Client: How does a nanobody grip a site where greasy methionines and isoleucines lie among charged side chains? The target is the liver-like fatty acid-binding protein of Branchiostoma.

Target sequence: MAANSYTGTWTLDSSDNFDEFMKAIGVGEEMRKIGNAAKPTFEILQDSDRFTWTTVTEVGEHTNSFTIDKQVEEIVMDGTKKMTTYTWNGPKLEAVYDYQGQPVVISREVQGDVMTAVLTVGDVICTRQYKRQN

Starting nanobody: EVQLAESGGGLVEPGGSLRLSCAASGRSVSSGADGWGRQAPGKQRELVATILSEDNIIYVDSVKGRFTISRDNAKNTVYLQMNSLKPEDTAVYYCNALKLRSQFYPIESWGQGTQVTVSS

Predicted complex (target, then binder):
């Protein structure tokens, strides 16, 4: 894979089934409406296995940092704190945490100027695509 | 922390109108997302309207076309114009302010609420 391929500014281009994914992980209707309407931008700095990831939305911005294979505490979509581990699965960057005994997996892959995120829990699959900004 | 104060509630007949106001202190209303929620007796609080940006406003389906959210940044005030009111709109109405706490989850601050009662 290309070195530091995640570095850049990325804007949400498309989203499929995000409402059902959020519902499946216990996100209430009010927050789902906000989540579905939000248009996030990611400002990512990758330095090998270390990431600094800033999310920018109309609600505000938030920066988190992680290192591959090291657990990090994150606030996940339902507002609870979870221990999340980011790993490489081939070219894919995968984050995994537990929701009621089921894995929630967020798998991201960069191909050129497109980042594809696949979010899964149980049988529910959500796909979101981001485009790199110049 | 932002402090929110609602006003403008009251008793109104079906088909009537009310305008709710929410005064904010501790931050400008232009510095984040602001909105209105409501809670009817025995029900969970639900979203009514949220301004994410001037071009990105959310309404719950049951109020679309009847309610309009707006804000006056000079007065640090958010408004909810409620037209064509129905008995099912009866609830305590709360304004809120949002800020991003994680990649996905905003945190809400809520006011104390103002009662709206729609009855014939």
């Amino acid at each position: 894979m290309a070195a530091n391929s995640y570095t850049g500014t990325w804007t949400l281009d498309s989203s499929d089934n995000f409402d059902e994914f959020m519902k499946a992980i216990g996100v209430g209707e009010e927050m789902r409406k906000i989540g579905n309407a939000a248009k996030p931008t990611f400002e990512i700095l990758q330095d090998s296995d270390r990431f600094t990831w800033t999310t920018v939305t109309e609600v505000g911005e938030h920066t988190n940092s992680f290192t591959i294979d090291k657990q990090v505490e994150e606030i996940v979509m339902d507002g609870t704190k979870k221990m999340t581990t980011y790993t490489w699965n081939g070219p894919k960057l995968e984050a995994v945490y537990d929701y009621q005994g089921q894995p929630v997996v967020i798998s991201r892959e960069v191909q050129g100027d497109v980042m594809t995120a696949v979010l899964t829990v149980g049988d529910v699959i959500c796909t979101r695509q981001y485009k790199r900004q110049n | 922390e932002v402090q929110l104060a609602e006003s403008g509630g009251g008793l109104v007949e079906p088909g009537g109108s009310l305008r709710l106001s929410c005064a904010a202190s501790g931050r400008s209303v232009s510095s984040g997302a602001d909105g209105w929620g409501r809670q009817a007796p025995g029900k969970q609080r639900e979203l009514v309207a949220t301004i994410l940006s001037e071009d990105n406003i959310i309404y719950v389906d049951s109020v679309k076309g009847r309610f309009t959210i707006s804000r006056d940044n000079a007065k640090n005030t958010v408004y909810l114009q409620m037209n064509s009111l129905k008995p099912e709109d009866t609830a305590v109405y709360y304004c809120n302010a949002l800020k991003l706490r994680s990649q996905f989850y905003p945190i809400e601050s809520w006011g104390q609420g103002t009662q709206v009662t729609v009855s014939s």

Consultant: It has to cover nonpolar surface without stranding polar groups. All structures and outcomes here are computed, with a model's assessment of the interface standing in for measurement. Numbering runs sequentially along each chain, not by an antibody scheme.

Client: What happens with the binder mutations G32→H, N56→V, K99→W and Q103→Y?

Consultant: G32 and K99 graze target V59. N56 hydrogen-bonds to target E58 and the A37 backbone, while Q103 rests on target F42 and T55 and bonds to R108. The mutant is inferior by the score, with no reliable pose. Losing those hydrogen bonds may contribute.

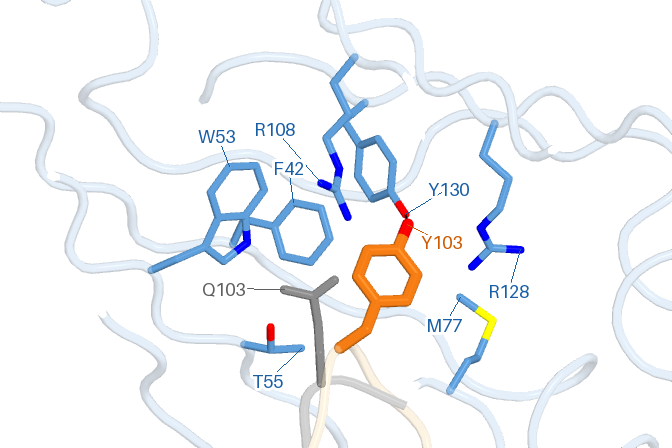
Q103→Y, with the old side chain gray, the new one orange, and target residues including F42, T55 and R108 blue. Here and below, any dashes link polar atoms that lie close in one sampled model; some don't hold up in repeat predictions, and the text doesn't count them.

Client: And A33→Q, N56→M, R101→Y and S102→I?

Consultant: A33 touches target V59, N56 makes the bonds just described, and R101 and S102 lie against target I75, with S102 bonding to its backbone. This mutant underperforms badly in silico and cannot be placed confidently. Added bulk and lost bonds are both plausible causes.

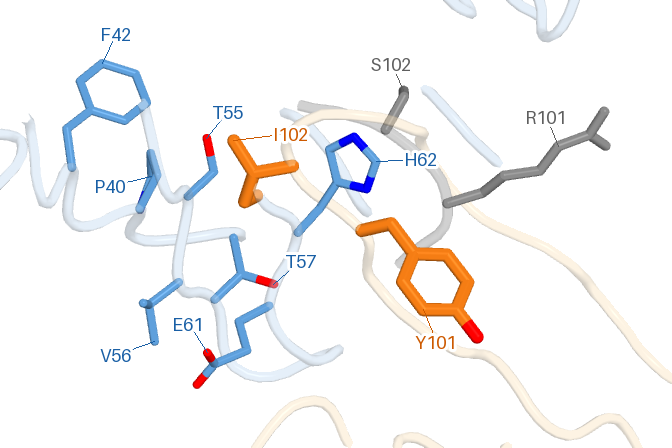
S102→I and R101→Y, overlaid on the baseline pose near target T55, E61 and H62.

Client: What about L52→I, K99→R, L100→K and Y105→D?

Consultant: L52 contacts target A37 and E58, and K99 skims V59. L100 lines target G60 through H62, and Y105 covers target M31 and M77 through G79. The modelled interface deteriorates sharply, leaving no dependable pose. An aspartate near target D78 could be repelled, though nothing isolates that mutation.

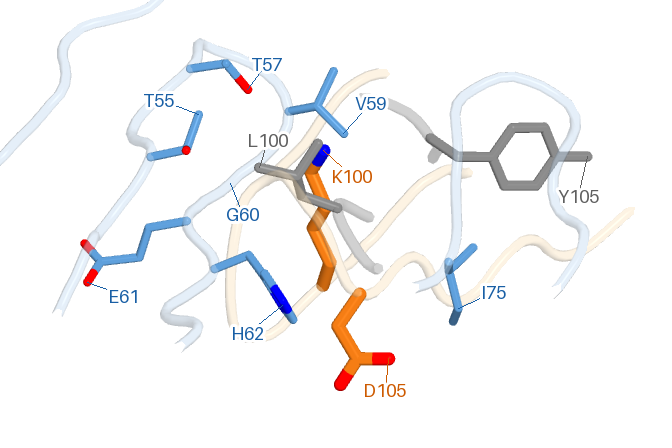
L100→K and Y105→D, overlaid on the baseline pose near target G60, E61, H62 and I75.

Client: What does Q103→E do alone?

Consultant: It charges the side chain that meets target F42, T55 and R108. The score is essentially unchanged, so the baseline stays. E103 forms a salt bridge with target R108, but binder S102 loses its bond to target I75, perhaps cancelling the gain.

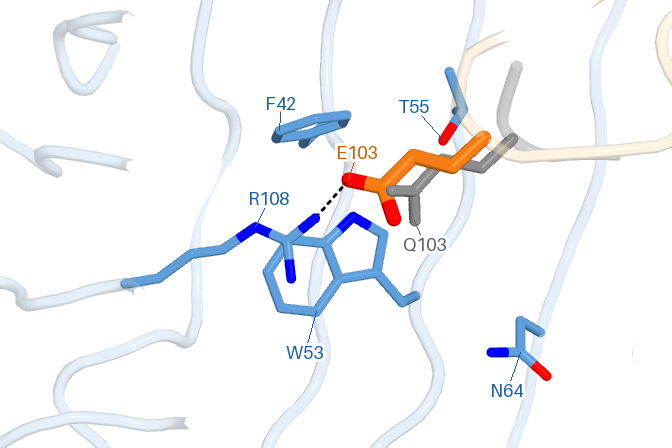
Q103→E among target F42, T55 and R108.

Client: How about D34→F, S102→G, Q103→P and F104→Y?

Consultant: Binder D34 has no stable contact. In CDR3, S102 bonds to target I75, Q103 to target R108, and F104 touches target M77 and I106. The modelled interface improves greatly, and all four mutations enter the baseline. P103 sits against target T55 and H62, Y104 meets target T55 and M77, and binder R101 gains a bond to the target's G79 backbone. Binder E108 also no longer sits near the like charge of target E30. Flexible glycine beside rigid proline may favor a better-fitting turn, but the credit belongs to the set.

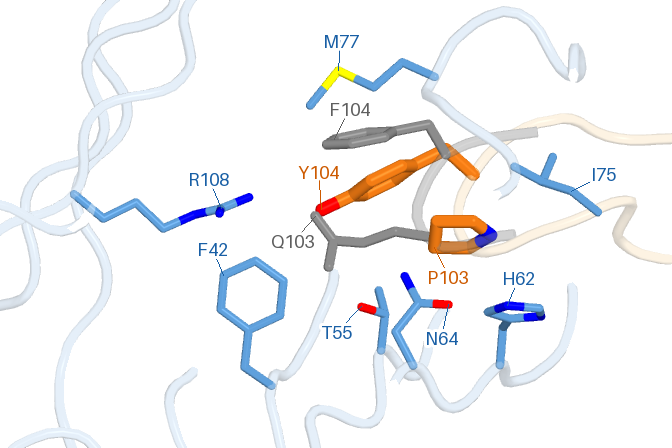
Q103→P and F104→Y beside target T55, H62 and M77.

Client: From that baseline, what does I58→W do?

Consultant: Binder I58, in CDR2, nestles against I34 and A37 on a target helix. The mutant is far inferior by the score. Tryptophan lies against target K33 instead, and binder Y104 leaves target T55. The ring is probably too large for the original niche.

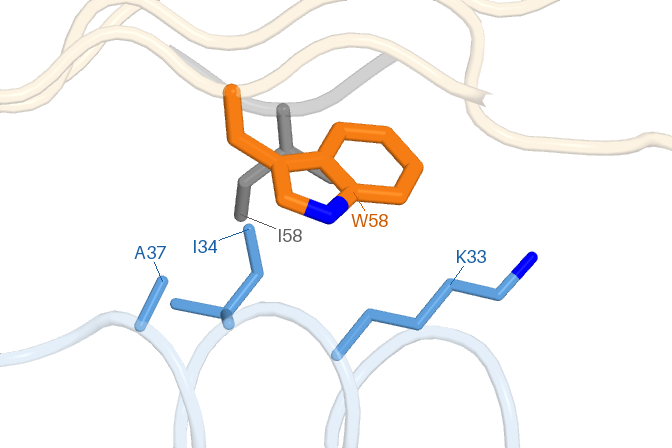
I58→W beside target K33, I34 and A37.

Client: And G102→L with Y105→I?

Consultant: G102 brushes target H62 and I75, while Y105 rests on target D78 and G79. The pair is expected to hurt greatly, and no trustworthy pose emerges. Leucine may obstruct the turn, or isoleucine may fail to replace the ring's broad surface.

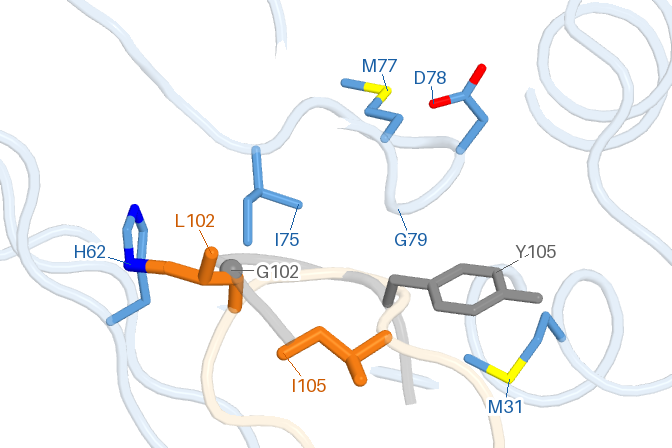
Y105→I and G102→L near target H62, I75, D78 and G79.

Client: What about I58→A?

Consultant: This shortens the side chain touching target I34 and A37. It underperforms heavily in silico, with no convincing placement. Alanine presumably leaves a gap. Together with the tryptophan result, that suggests a niche for a medium-sized nonpolar group.

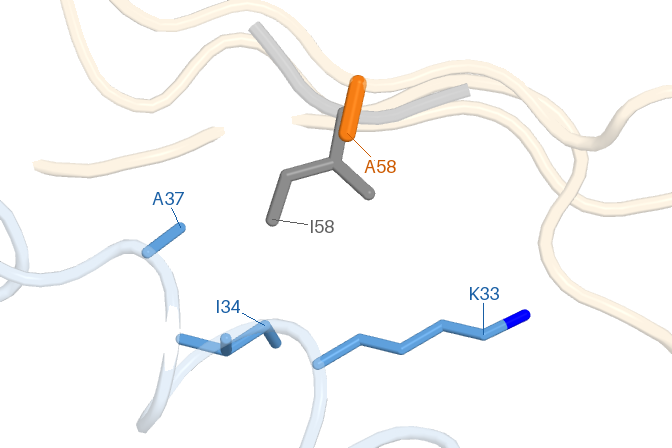
I58→A facing target K33, I34 and A37.

Client: And I107→D?

Consultant: I107 is in CDR3 but makes no lasting target contact. The mutant is superior by the score, so D107 joins the baseline. The aspartate has no steady partner on the target either, and the contacts do not explain the gain.

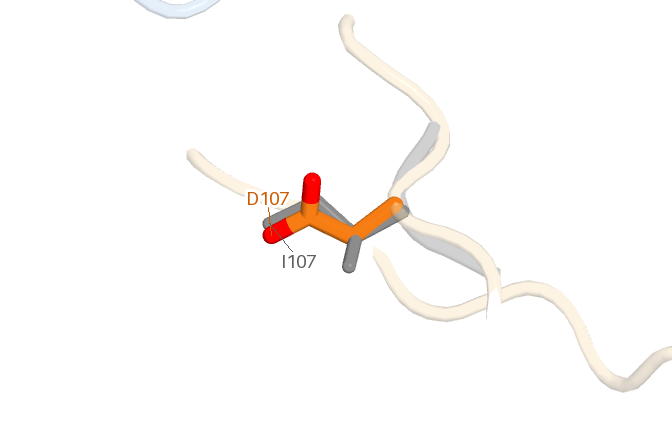
I107→D, with no target residue near enough to draw.

Client: What does E54→N do?

Consultant: E54, in CDR2, also lacks a steady target contact. The modelled interface deteriorates severely. N54 now touches target E58, and binder S53 bonds to that residue's backbone. However, binder N56 loses both its hydrogen bonds and L52 leaves target A37. The loop seems to make a poor trade in this setting.

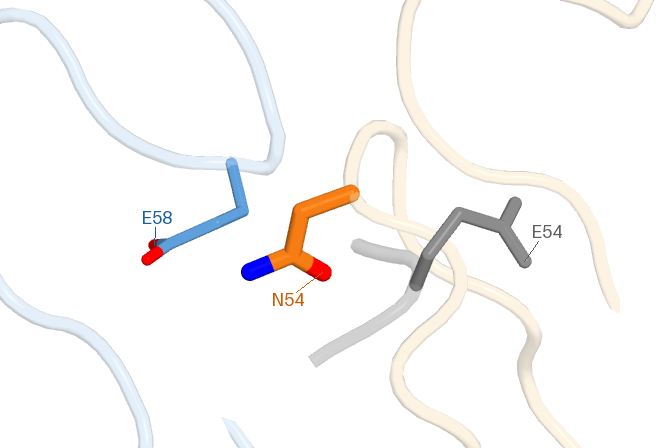
E54→N next to target E58.

Client: What if E54→N comes with R101→E?

Consultant: E54 has no regular partner, whereas R101 lies on target I75 and G79 and bonds to the latter's backbone. This mutant is far inferior by the score. N54 bonds to target E58, but binder L52 and N56 let go of target A37. E101 trades target G79 for a backbone bond with H62, and binder E46 sits unfavorably near target E30. The new bonds apparently cannot cover those costs.

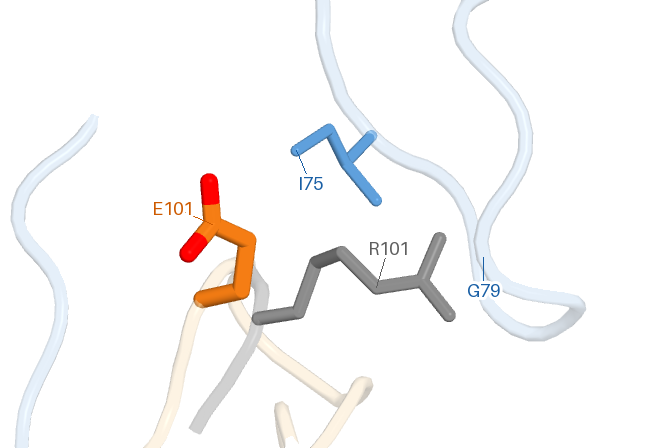
R101→E beside target I75 and G79.

Client: And R101→E with P103→E?

Consultant: R101 holds target I75 and G79, and P103 meets target T55 and H62. The pair underperforms in silico. E103 makes a salt bridge with target R108, but the proline's contacts and the bond to target G79 disappear. That ion pair seems insufficient compensation, perhaps because burying charge is costly.

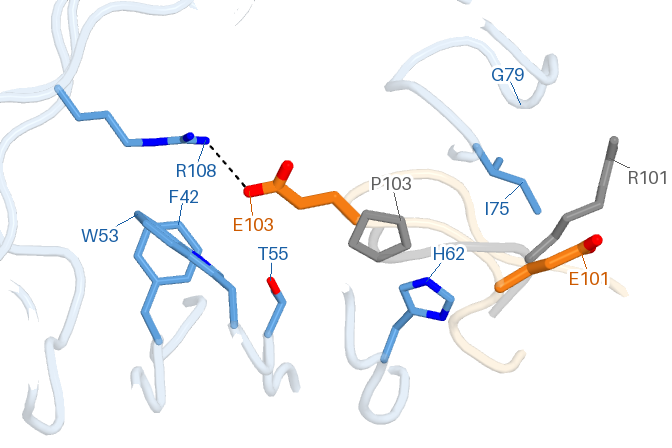
P103→E and R101→E near target T55, H62, G79 and R108.

Client: How do I58→T, L100→K, P103→L and Y105→L fare?

Consultant: I58 touches target I34 and A37, and L100 lines target V59 through E61. P103 meets target T55 and H62, while Y105 covers target M31, D78 and G79. The combination is expected to hurt considerably, and its pose is uncertain. Disturbing several packing sites at once is the likely cause.

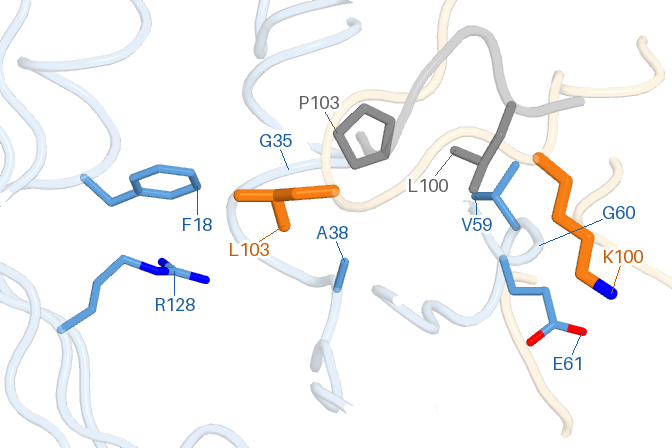
P103→L and L100→K, overlaid on the baseline pose near target V59, G60 and E61.

Client: What about L52→K, L98→H, Y104→N and Y105→W?

Consultant: L52 contacts target A37 and E58, and L98 lightly brushes target I34 and V59. Y104 rests on target T55 and M77, and Y105 on target M31, D78 and G79. The modelled interface deteriorates drastically, without a credible pose. Polar replacements may weaken nonpolar packing, and tryptophan's own effect cannot be separated.

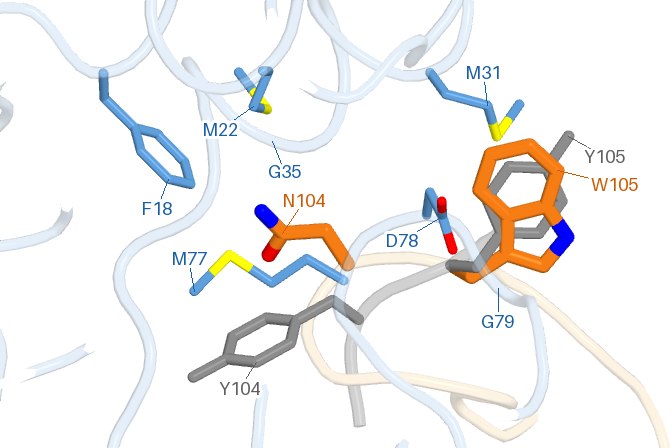
Y105→W and Y104→N near target M31, M77 and D78.

Client: And N56→Q?

Consultant: N56 bridges target E58 and the A37 backbone. Lengthening it gives a mutant that is inferior by the score. Glutamine keeps both bonds, while binder I58 gains contact with target K33 and binder E108 leaves target M31. These shifts offer no clear explanation.

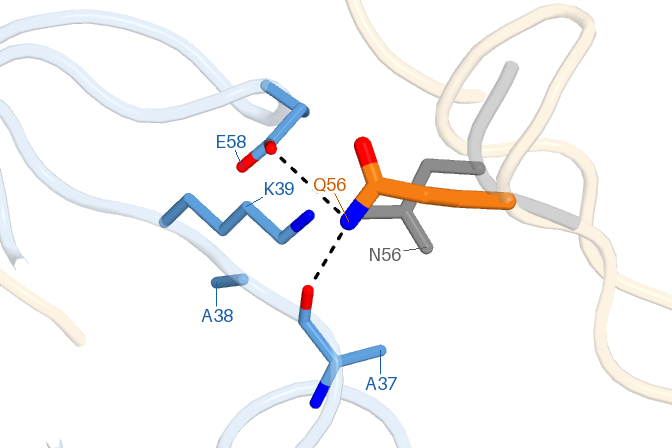
N56→Q with target A37 and E58.

Client: What happens with E54→N and E108→P?

Consultant: E54 has no steady contact, and E108, in CDR3, leans on target M31. The pair outperforms the baseline in silico, and both mutations are kept. CDR2 again gains contacts with target E58 while N56 loses its bonds. P108 only grazes target M31, which binder L47 now touches. Since E54→N alone does much worse on the same baseline, proline makes the difference in this pairing, possibly by restraining CDR3 or removing a negative charge. Its effect without N54 is unknown.

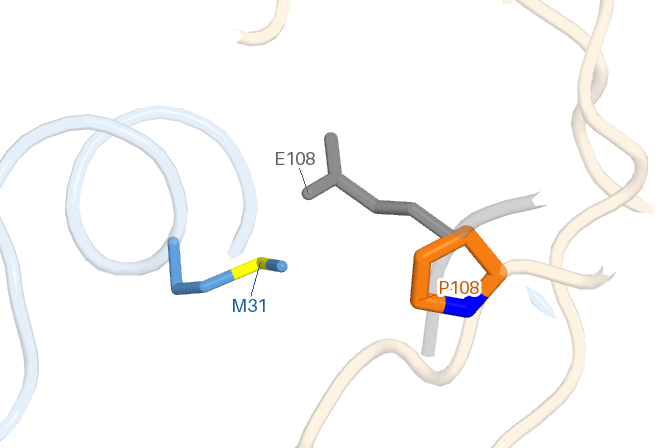
E108→P beside target M31.

Client: Which design comes out best overall?

Consultant: That one, which is far superior to the start by the score and has a confidently predicted interface. It carries D34→F, E54→N, S102→G, Q103→P, F104→Y, I107→D and E108→P.

Final sequence: EVQLAESGGGLVEPGGSLRLSCAASGRSVSSGAFGWGRQAPGKQRELVATILSNDNIIYVDSVKGRFTISRDNAKNTVYLQMNSLKPEDTAVYYCNALKLRGPYYPDPSWGQGTQVTVSS

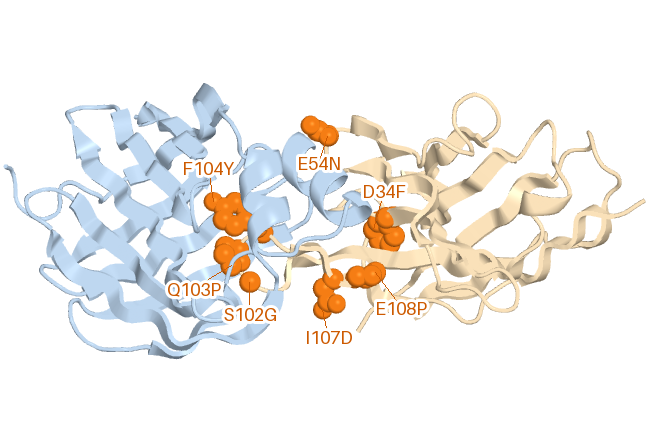
The final complex, with the target pale blue, the binder pale orange and side chains differing from the start as orange spheres.

Client: So what does this target want from a binder?

Consultant: The predictions favor a medium-sized nonpolar side chain at binder position 58, against target I34 and A37. In CDR3 they favor the set containing G102, P103 and Y104, with proline against target T55 and H62 and a ring on target M77. Around these, binder L100 lines target V59 through E61, R101 bonds to the target's G79 backbone, and Y105 and P106 cover target M31. Polar support comes from binder S53 bonding to the target's E58 backbone and framework D61 pairing with target K33. Binder D107 is favored without direct contact, and N54 only alongside P108.

The predictions disfavor a much larger or smaller residue at binder position 58, glutamine at 56, and the combinations that replace L100, R101 or Y105. A salt bridge to target R108 brings no predicted net gain in either mutant that forms it, so weigh each new bond against the contacts lost with it.